User: How can a small protein grip a surface that mixes exposed backbone, nonpolar patches and charged side chains? The target is a bacterial lipocalin-like domain-containing protein, and the binder is an 89-residue minibinder.

Target sequence: MIDWKVFRGEDVIDPPLGPAEDCVGLLIYTEDGAMSASLSLAERAPFADGSLDGGTQEERAEAYRSIISYAGTYDVDEPSARVVHHVRIATVPHFVGTDLLRTCVFEGADMLKLDTPPMKIGGEWLESYILWQRNGAET

Starting binder: GVTLEVEYEIDDDNKLELELELEDDDDGDPRVRKSLKRKLIPGGVLVFQFAFQLDNGRWFQANIEVEYDDDGDVEIEYELYDLDDDRRR

Folding the sequences together gives this model.
């Protein structure tokens, strides 16, 4: 993940997890039609008690706010350069069972930009994109 | 134009059944349908997104908000985005 921008009209605002330089991400598409997308802060505070299921209420809330991940299946429409993610598993509970449509723009040999139609971010419907870099691409 | 029809039902277990149908008024093409069942949380807002492609290849995204209040009242709002408006009519 190289870049993440969110737009309020013509204004560029911080994405939900903060600027892309503080984040890590992984996007996977398989030949048999599965996909996974994960976005996380690069540095996340551990729970003080060190337990898998531990943490205070505040620690758990911060841990949730620092990662967005979902997986499922996908379909590609090559004439329109679009991909649809059919979500089956997600950290955001209400994503499950929905379709997430993206417009694909290839930038050079190694870059894939995925544009989103408006999504609800911070109570607002905002457009965004994520720029992904090929890392031994497997498409 | 293009219209979105939304129908819903809620059972005694707070399970929402939502049915969506996208129609193109201009040529009478067949409808594209999506359906979803989801258990609602009282006092909450759920957001759903669905992608539709019409027979002519145009893509739309429906952004749907379902508000379920503590009294059991449901409000559904939606907005339909034509993703090909720059290049197709």
């Amino acid at each position: 993940m190289i870049d993440w921008k969110v737009f309020r009209g013509e204004d560029v605002i911080d994405p939900p997890l903060g600027p892309a330089e503080d984040c890590v991400g992984l996007l996977i598409y398989t030949e048999d039609g599965a996909m996974s997308a994960s976005l996380s802060l690069a540095e996340r505070a551990p729970f003080a008690d060190g337990s898998l299921d531990g943490g205070t209420q505040e620690e758990r809330a911060e841990a949730y706010r620092s990662i967005i991940s979902y997986a499922g299946t996908y379909d590609v429409d090559e004439p329109s350069a679009r991909v649809v993610h059919h979500v089956r598993i997600a950290t955001v509970p209400h994503f499950v069972g929905t379709d997430l449509l993206r417009t694909c723009v290839f930038e050079g040999a190694d870059m894939l930009k995925l544009d989103t139609p408006p999504m609800k971010i911070g109570g607002e419907w905002l457009e965004s994109y994520i720029l992904w870099q090929r890392n031994g691409a497997e498409t | 134009g293009v219209t979105l029809e939304v129908e819903y039902e809620i059972d005694d277990d707070n399970k929402l059944e939502l049915e969506l149908e996208l129609e193109d008024d201009d040529d009478g093409d067949p409808r594209v349908r999506k359906s979803l069942k989801r258990k609602l949380i009282p006092g909450g807002v759920l957001v759903f997104q669905f992608a539709f492609q019409l027979d002519n290849g145009r893509w739309f995204q429906a952004n749907i908000e379902v508000e379920y209040d503590d009294d059991g009242d449901v409000e559904i709002e939606y907005e339909l985005y034509d993703l090909d408006d720059d290049r197709r009519r």

Expert: It has to cover nonpolar surface while replacing the hydrogen bonds that polar groups otherwise make with water. Every binding verdict here, like every structure, comes from computation rather than measurement. Each mutant carries changes to the binder and is compared with the working design, the best so far.

User: Binder Leu36 rests on target Gly97, binder Phe50 grazes target Gly97 to Asp99, and binder Asp84 forms a salt bridge with target Arg82. Might L36K+F50L+D84P make a weaker binder?

Expert: Not weaker, just about equivalent in the prediction, so the starting design stays. Binder Lys36 hydrogen-bonds to the target's Gly97 backbone, while the binder's Leu50 remains peripheral and its Pro84 gives up the salt bridge. Gains and losses may cancel.

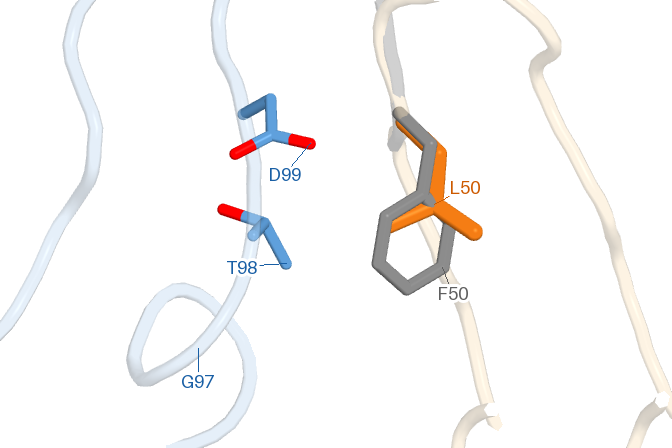
F50L beside target Gly97, Thr98 and Asp99, with the old side chain gray, the new one orange and target residues blue. Throughout, dashed lines are the polar contacts of just the one model drawn; only those that persist from model to model count as bonds in the text.

User: Binder Ala51 sits against target Val84 and Leu101, and its backbone bonds to target Asp99. Binder Glu65 and Asp84 pair with target Lys120 and Arg82. Give a verdict on A51I+E65Q+D84Q: tighter, looser or the same?

Expert: Looser, as modelled, and the mutant cannot be placed reliably. Isoleucine may crowd the alanine's spot, but two salt-bridging charges also disappear, so the blame is uncertain.

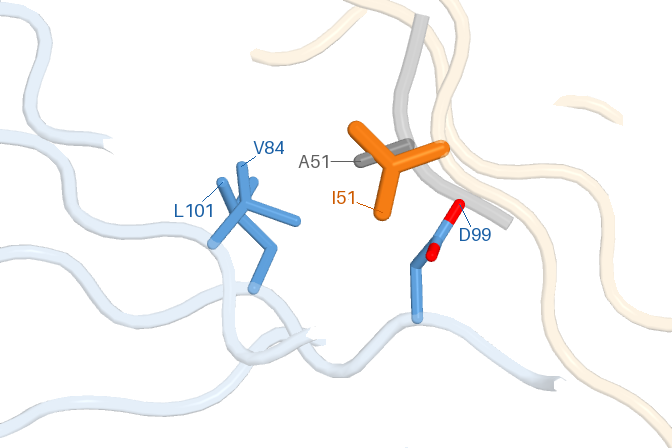
A51I near target Val84, Asp99 and Leu101.

User: Binder Asp86, in a loop, has no lasting target contact. In which direction does D86Y push binding?

Expert: Nowhere; predicted binding stays about level, and the change is not kept. The binding geometry is too uncertain to say what the tyrosine touches.

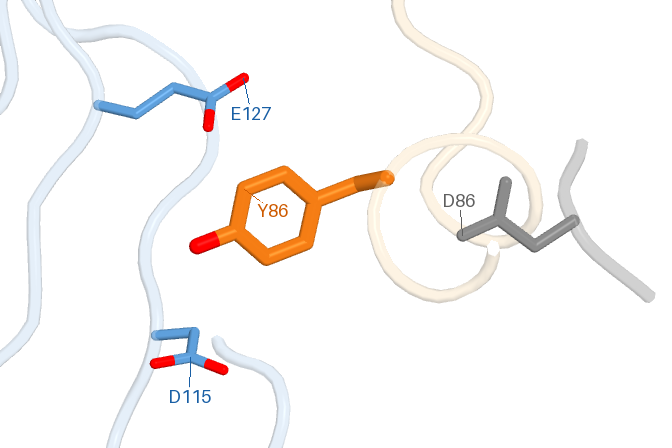
D86Y laid onto the earlier design's pose, near target Asp115 and Glu127.

User: Binder Gln49 pairs backbones with target Asp99 and contacts target Leu100 and Pro118. Target Leu101 meets binder Ala51 and, faintly, binder Phe60. Is Q49R+A51Q+F60Y harmful or helpful?

Expert: Harmful, the prediction suggests, with no dependable pose. Larger side chains may disturb the pairing of the binder's fourth strand with the target, though no change is isolated.

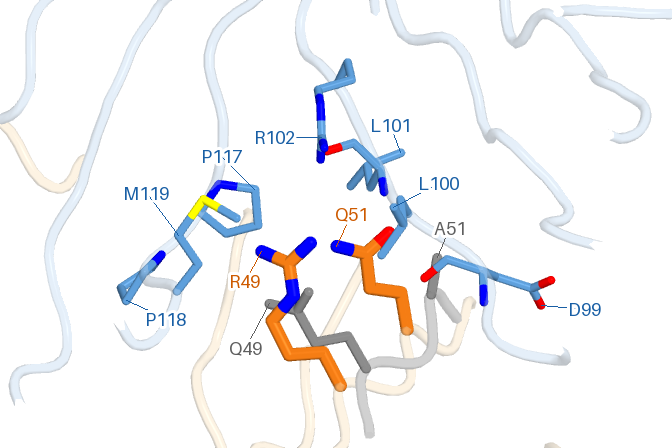
Q49R+A51Q near target Asp99, Leu100, Leu101 and Pro118.

User: Binder Gln61, on the fifth strand, lies against target Pro117. Is Q61H deleterious to binding?

Expert: No; it is predicted to be advantageous, and it enters the working design. Histidine keeps that contact, and its flat ring may suit the proline better. Elsewhere, binder Leu46 meets target His94, while binder Gln49 and Glu65 lose contacts with target Pro118 and Trp125, respectively.

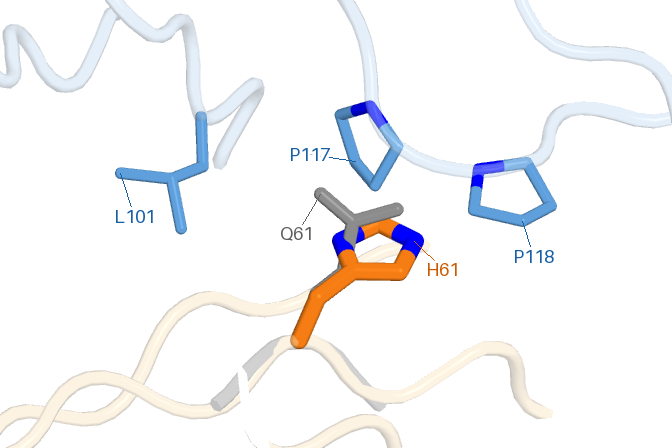
Q61H beside target Leu101, Pro117 and Pro118.

User: Binder Phe50, Phe60 and Glu79 only brush the target, around its Thr98, Leu101 and Trp125, respectively. Could you tell me whether F50Y+F60S+E79A weakens binding?

Expert: Yes, a much weaker binder is predicted, with no trustworthy placement. Such faint contacts don't explain the drop. Trading a large aromatic for serine might undermine the binder's own sheet.

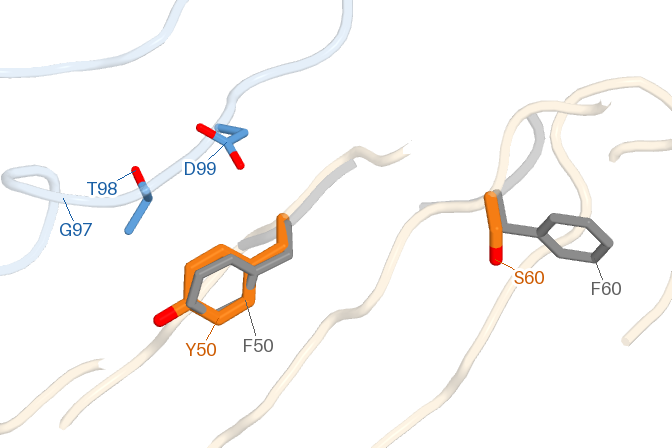
F50Y+F60S with target Gly97, Thr98 and Asp99.

User: In the binder's loops, Pro42 and Arg88 have no steady partner, while Leu83 touches target Leu101 and bonds through its backbone to target Arg82. Is P42K+L83M+R88P tighter, looser or the same?

Expert: Tighter, by prediction, and all three carry forward. Binder Met83 keeps both contacts and reaches target Pro117, as leucine does in the starting design. Its flexibility may improve the fit, although binder Lys42 and Pro88, without steady contacts, could contribute through loop shape.

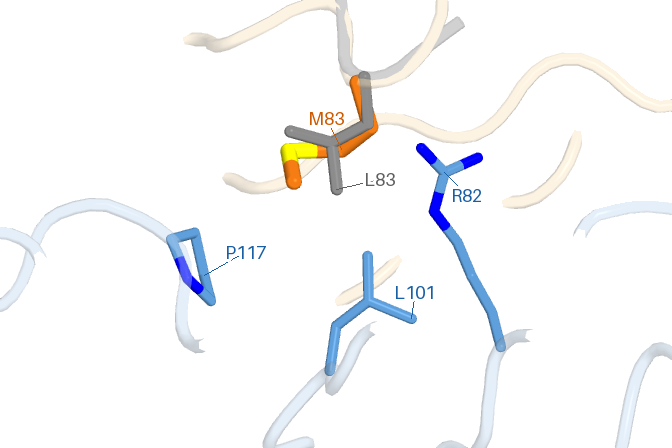
L83M among target Arg82, Leu101 and Pro117.

User: Binder Ala51 still nestles against target Val84 and Leu101. Which way does A51H alone push binding?

Expert: Sharply downward in the prediction, and no convincing pose emerges. There is probably room for little more than a methyl group, which also fits the losses in the mutants carrying isoleucine or glutamine here.

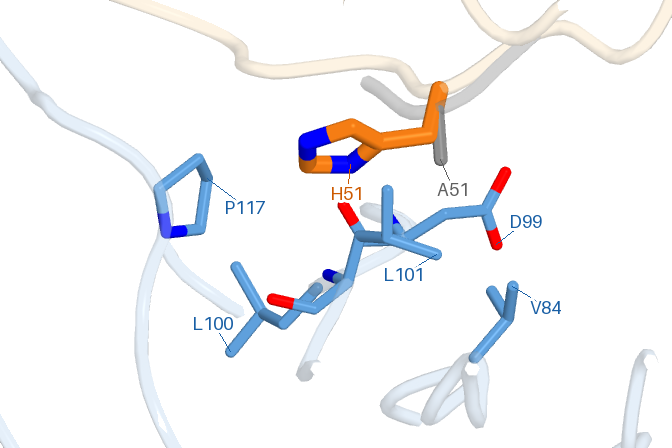
A51H near target Val84, Asp99 and Leu101.

User: Binder Leu36 and, more loosely, Phe50 lie by target Gly97, while binder Met83 covers target Leu101 and Pro117. Does L36Q+F50Y+M83Y harm or help?

Expert: It apparently harms predicted binding greatly, leaving the contacts unresolved. A rigid tyrosine may not fit where methionine does, but F50Y also appears in an earlier steep loss, so the cause remains open.

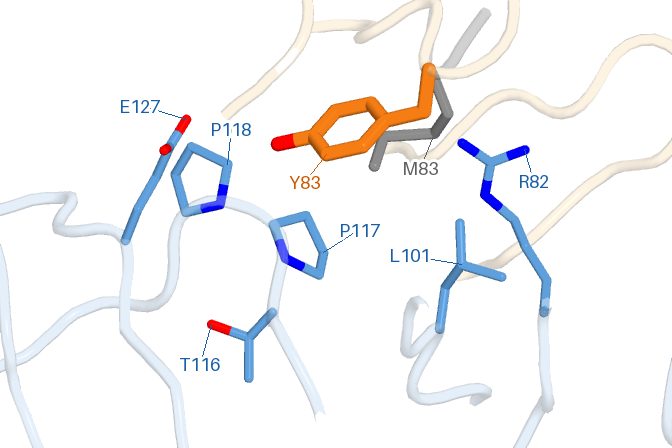
M83Y near target Arg82, Leu101 and Pro117.

User: Binder Phe48 leans on target Thr98, binder Phe50 skims the same stretch, and binder Asp84 pairs with target Arg82. Is F48A+F50L+D84Y deleterious?

Expert: Yes, deleterious as computed. Binder Tyr84 hydrogen-bonds to target Asp77 and touches target Pro79, but the salt bridge goes, binder Ala48 scarcely reaches target Thr98, and contacts with target Pro93 and His94 are lost. The new contacts seemingly cannot make up the difference.

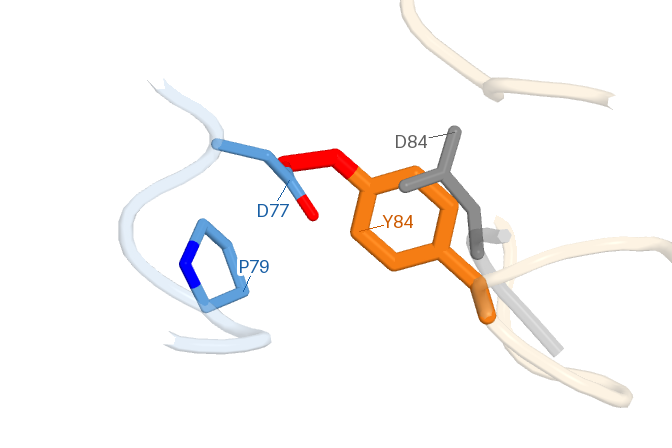
D84Y near target Asp77 and Pro79, with the old binder laid onto the new pose.

User: Binder Arg38 hydrogen-bonds to the backbone of target Pro93 and Val96, and binder Asp86 remains unengaged. I wonder whether R38Q+D86Y makes a weaker binder.

Expert: Not weaker; predicted to be far stronger, in fact, and this becomes the working design. Binder Gln38 settles against target His94. Binder Tyr86 lies across target Asp115, Pro117 and Glu127, hydrogen-bonding to that aspartate and the target's Thr116 backbone. Binder His61 and Pro88 gain contacts too, though binder Asp84 loses its salt bridge. Tyrosine plausibly anchors the loop with both ring and hydroxyl, but D86Y alone is neutral in the starting design, so any benefit may depend on R38Q or the changes kept since.

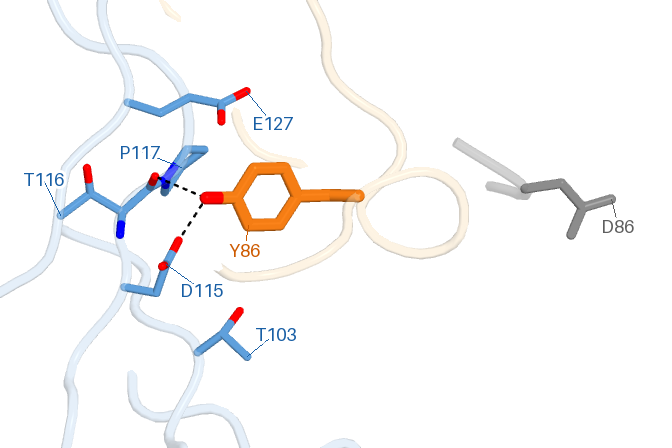
D86Y near target Asp115, Thr116, Pro117 and Glu127, with the old binder laid onto the new pose.

User: Binder Gln38 now rests on target His94. What is the verdict on Q38N: tighter, looser or the same?

Expert: Looser, according to the prediction. Asparagine only grazes target His94 and Val96. It offers the same amide on a chain one carbon shorter, so reach probably matters.

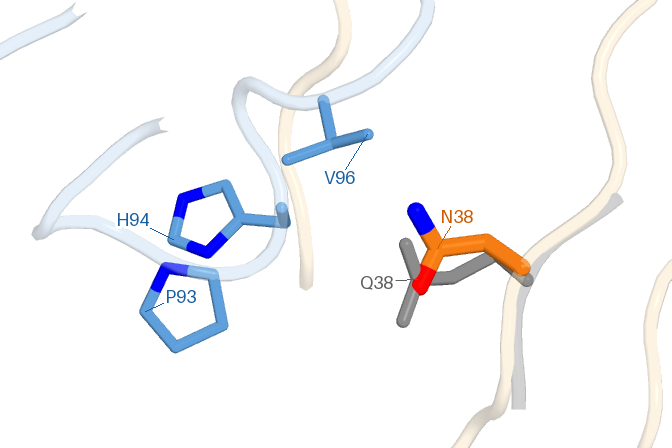
Q38N beside target Pro93, His94 and Val96.

User: Binder Phe50 hardly meets the target, binder His61 contacts target Pro117 and Pro118, and binder Tyr86 covers the patch around target Asp115. In which direction does F50T+H61L+Y86R move binding?

Expert: Downward, as modelled. Binder Thr50 bonds to the target's Asp99 backbone, and binder Leu61 touches target Leu101 and Pro117. However, binder Arg86 forfeits the tyrosine's contacts and approaches target Arg82, so repulsion may contribute. Backbone pairing with target Asp99 also shifts from binder Gln49 to Ala51.

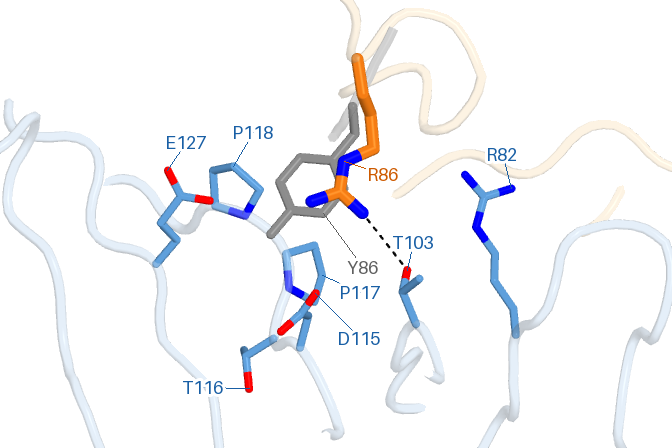
Y86R near target Arg82, Asp115 and Glu127.

User: Binder Asn63 bonds to the backbone of target Pro118 and touches target Trp125. Is N63M harmful or helpful?

Expert: Neither, going by the prediction, so asparagine stays. Methionine lies against target Met119, Lys120 and Trp125, and that lysine switches its salt bridge from binder Glu65 to Glu79. Added packing may offset the hydrogen bonds lost at target Pro118.

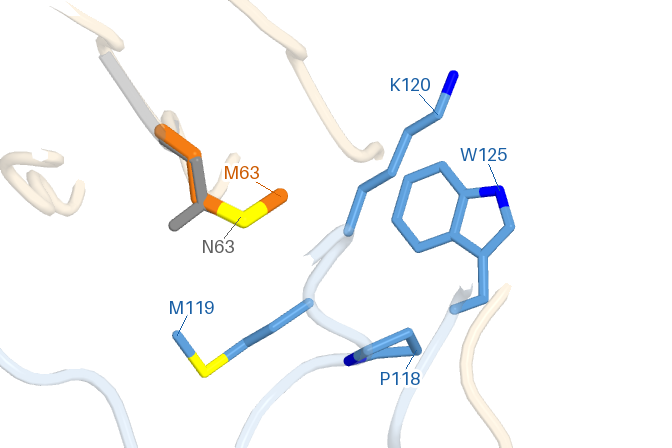
N63M among target Pro118, Met119, Lys120 and Trp125.

User: Binder Ile10 has no stable target contact, binder Leu46 touches target His94, and binder Glu79 just brushes target Trp125. Is I10L+L46P+E79R deleterious?

Expert: No; it is computed to be advantageous, and all three are kept. Binder Pro46 holds target His94, which binder Phe48 now touches too, while binder Gln38 moves to bond with the target's Val96 backbone. Binder Arg79 lies against target Trp125, and binder Leu10 remains unengaged. A stiffer loop or arginine's liking for aromatic rings could explain the gain.

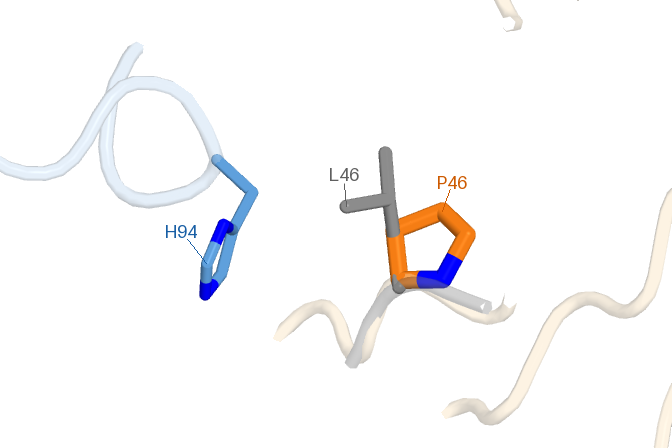
L46P beside target His94.

User: Binder Leu36 contacts target Gly97, binder Val47 contacts target Trp125, and binder Phe60 skims target Leu101. Might L36E+V47T+F60W weaken binding?

Expert: Yes, predicted binding is far weaker. The new side chains keep the same partners, so contacts don't explain it. Greater polarity at two packing positions, or strain from the bulky tryptophan, may be responsible.

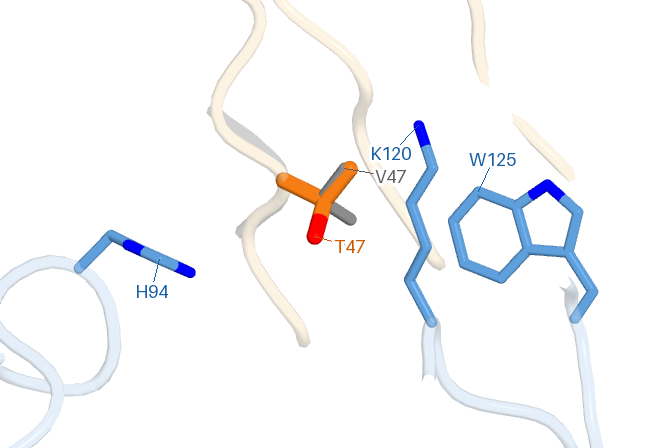
V47T with target His94, Lys120 and Trp125.

User: Which design comes out best overall?

Expert: The one carrying I10L+R38Q+P42K+L46P+Q61H+E79R+L83M+D86Y+R88P. It is predicted to bind far better than the start, with a confidently modelled interface.

Final binder: GVTLEVEYELDDDNKLELELELEDDDDGDPRVRKSLKQKLIKGGVPVFQFAFQLDNGRWFHANIEVEYDDDGDVEIEYRLYDMDDYRPR

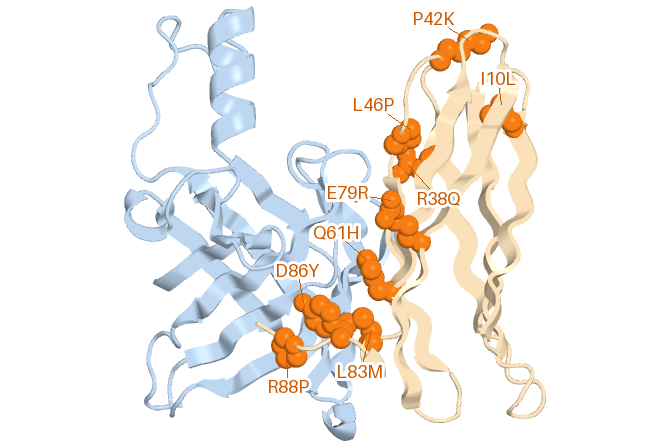
The whole final complex, with the target pale blue, the binder pale orange and side chains that differ from the start as orange spheres.

User: What does this target want from a binder?

Expert: The predictions favor a strand that bonds to target Asp99 through the backbone of binder Gln49 and Ala51, with that alanine kept small against target Val84 and Leu101. Binder Lys34 adds a salt bridge and binder Trp59 a broad aromatic contact, though neither is varied here.

Around target Pro117 and Asp115, they favor the binder's His61 ring, flexible Met83 and hydrogen-bonding Tyr86, with its Pro88 and Arg89 extending the interface to target Val105 and Tyr129. Near target His94, they prefer glutamine's reach to asparagine's at binder position 38, alongside nonpolar binder Pro46 and Phe48. Target Trp125 is covered by binder Val47, Asn63 and Arg79. Most retained changes arrive in groups, so their individual worth is uncertain.

The clearest things to avoid are bulk at binder position 51 and a shortened amide at 38. More tentatively, the predictions disfavor placing a positive charge near target Arg82, trimming binder Phe48, putting tyrosine at binder position 50, or replacing binder Phe60, which may matter despite scarcely reaching the target.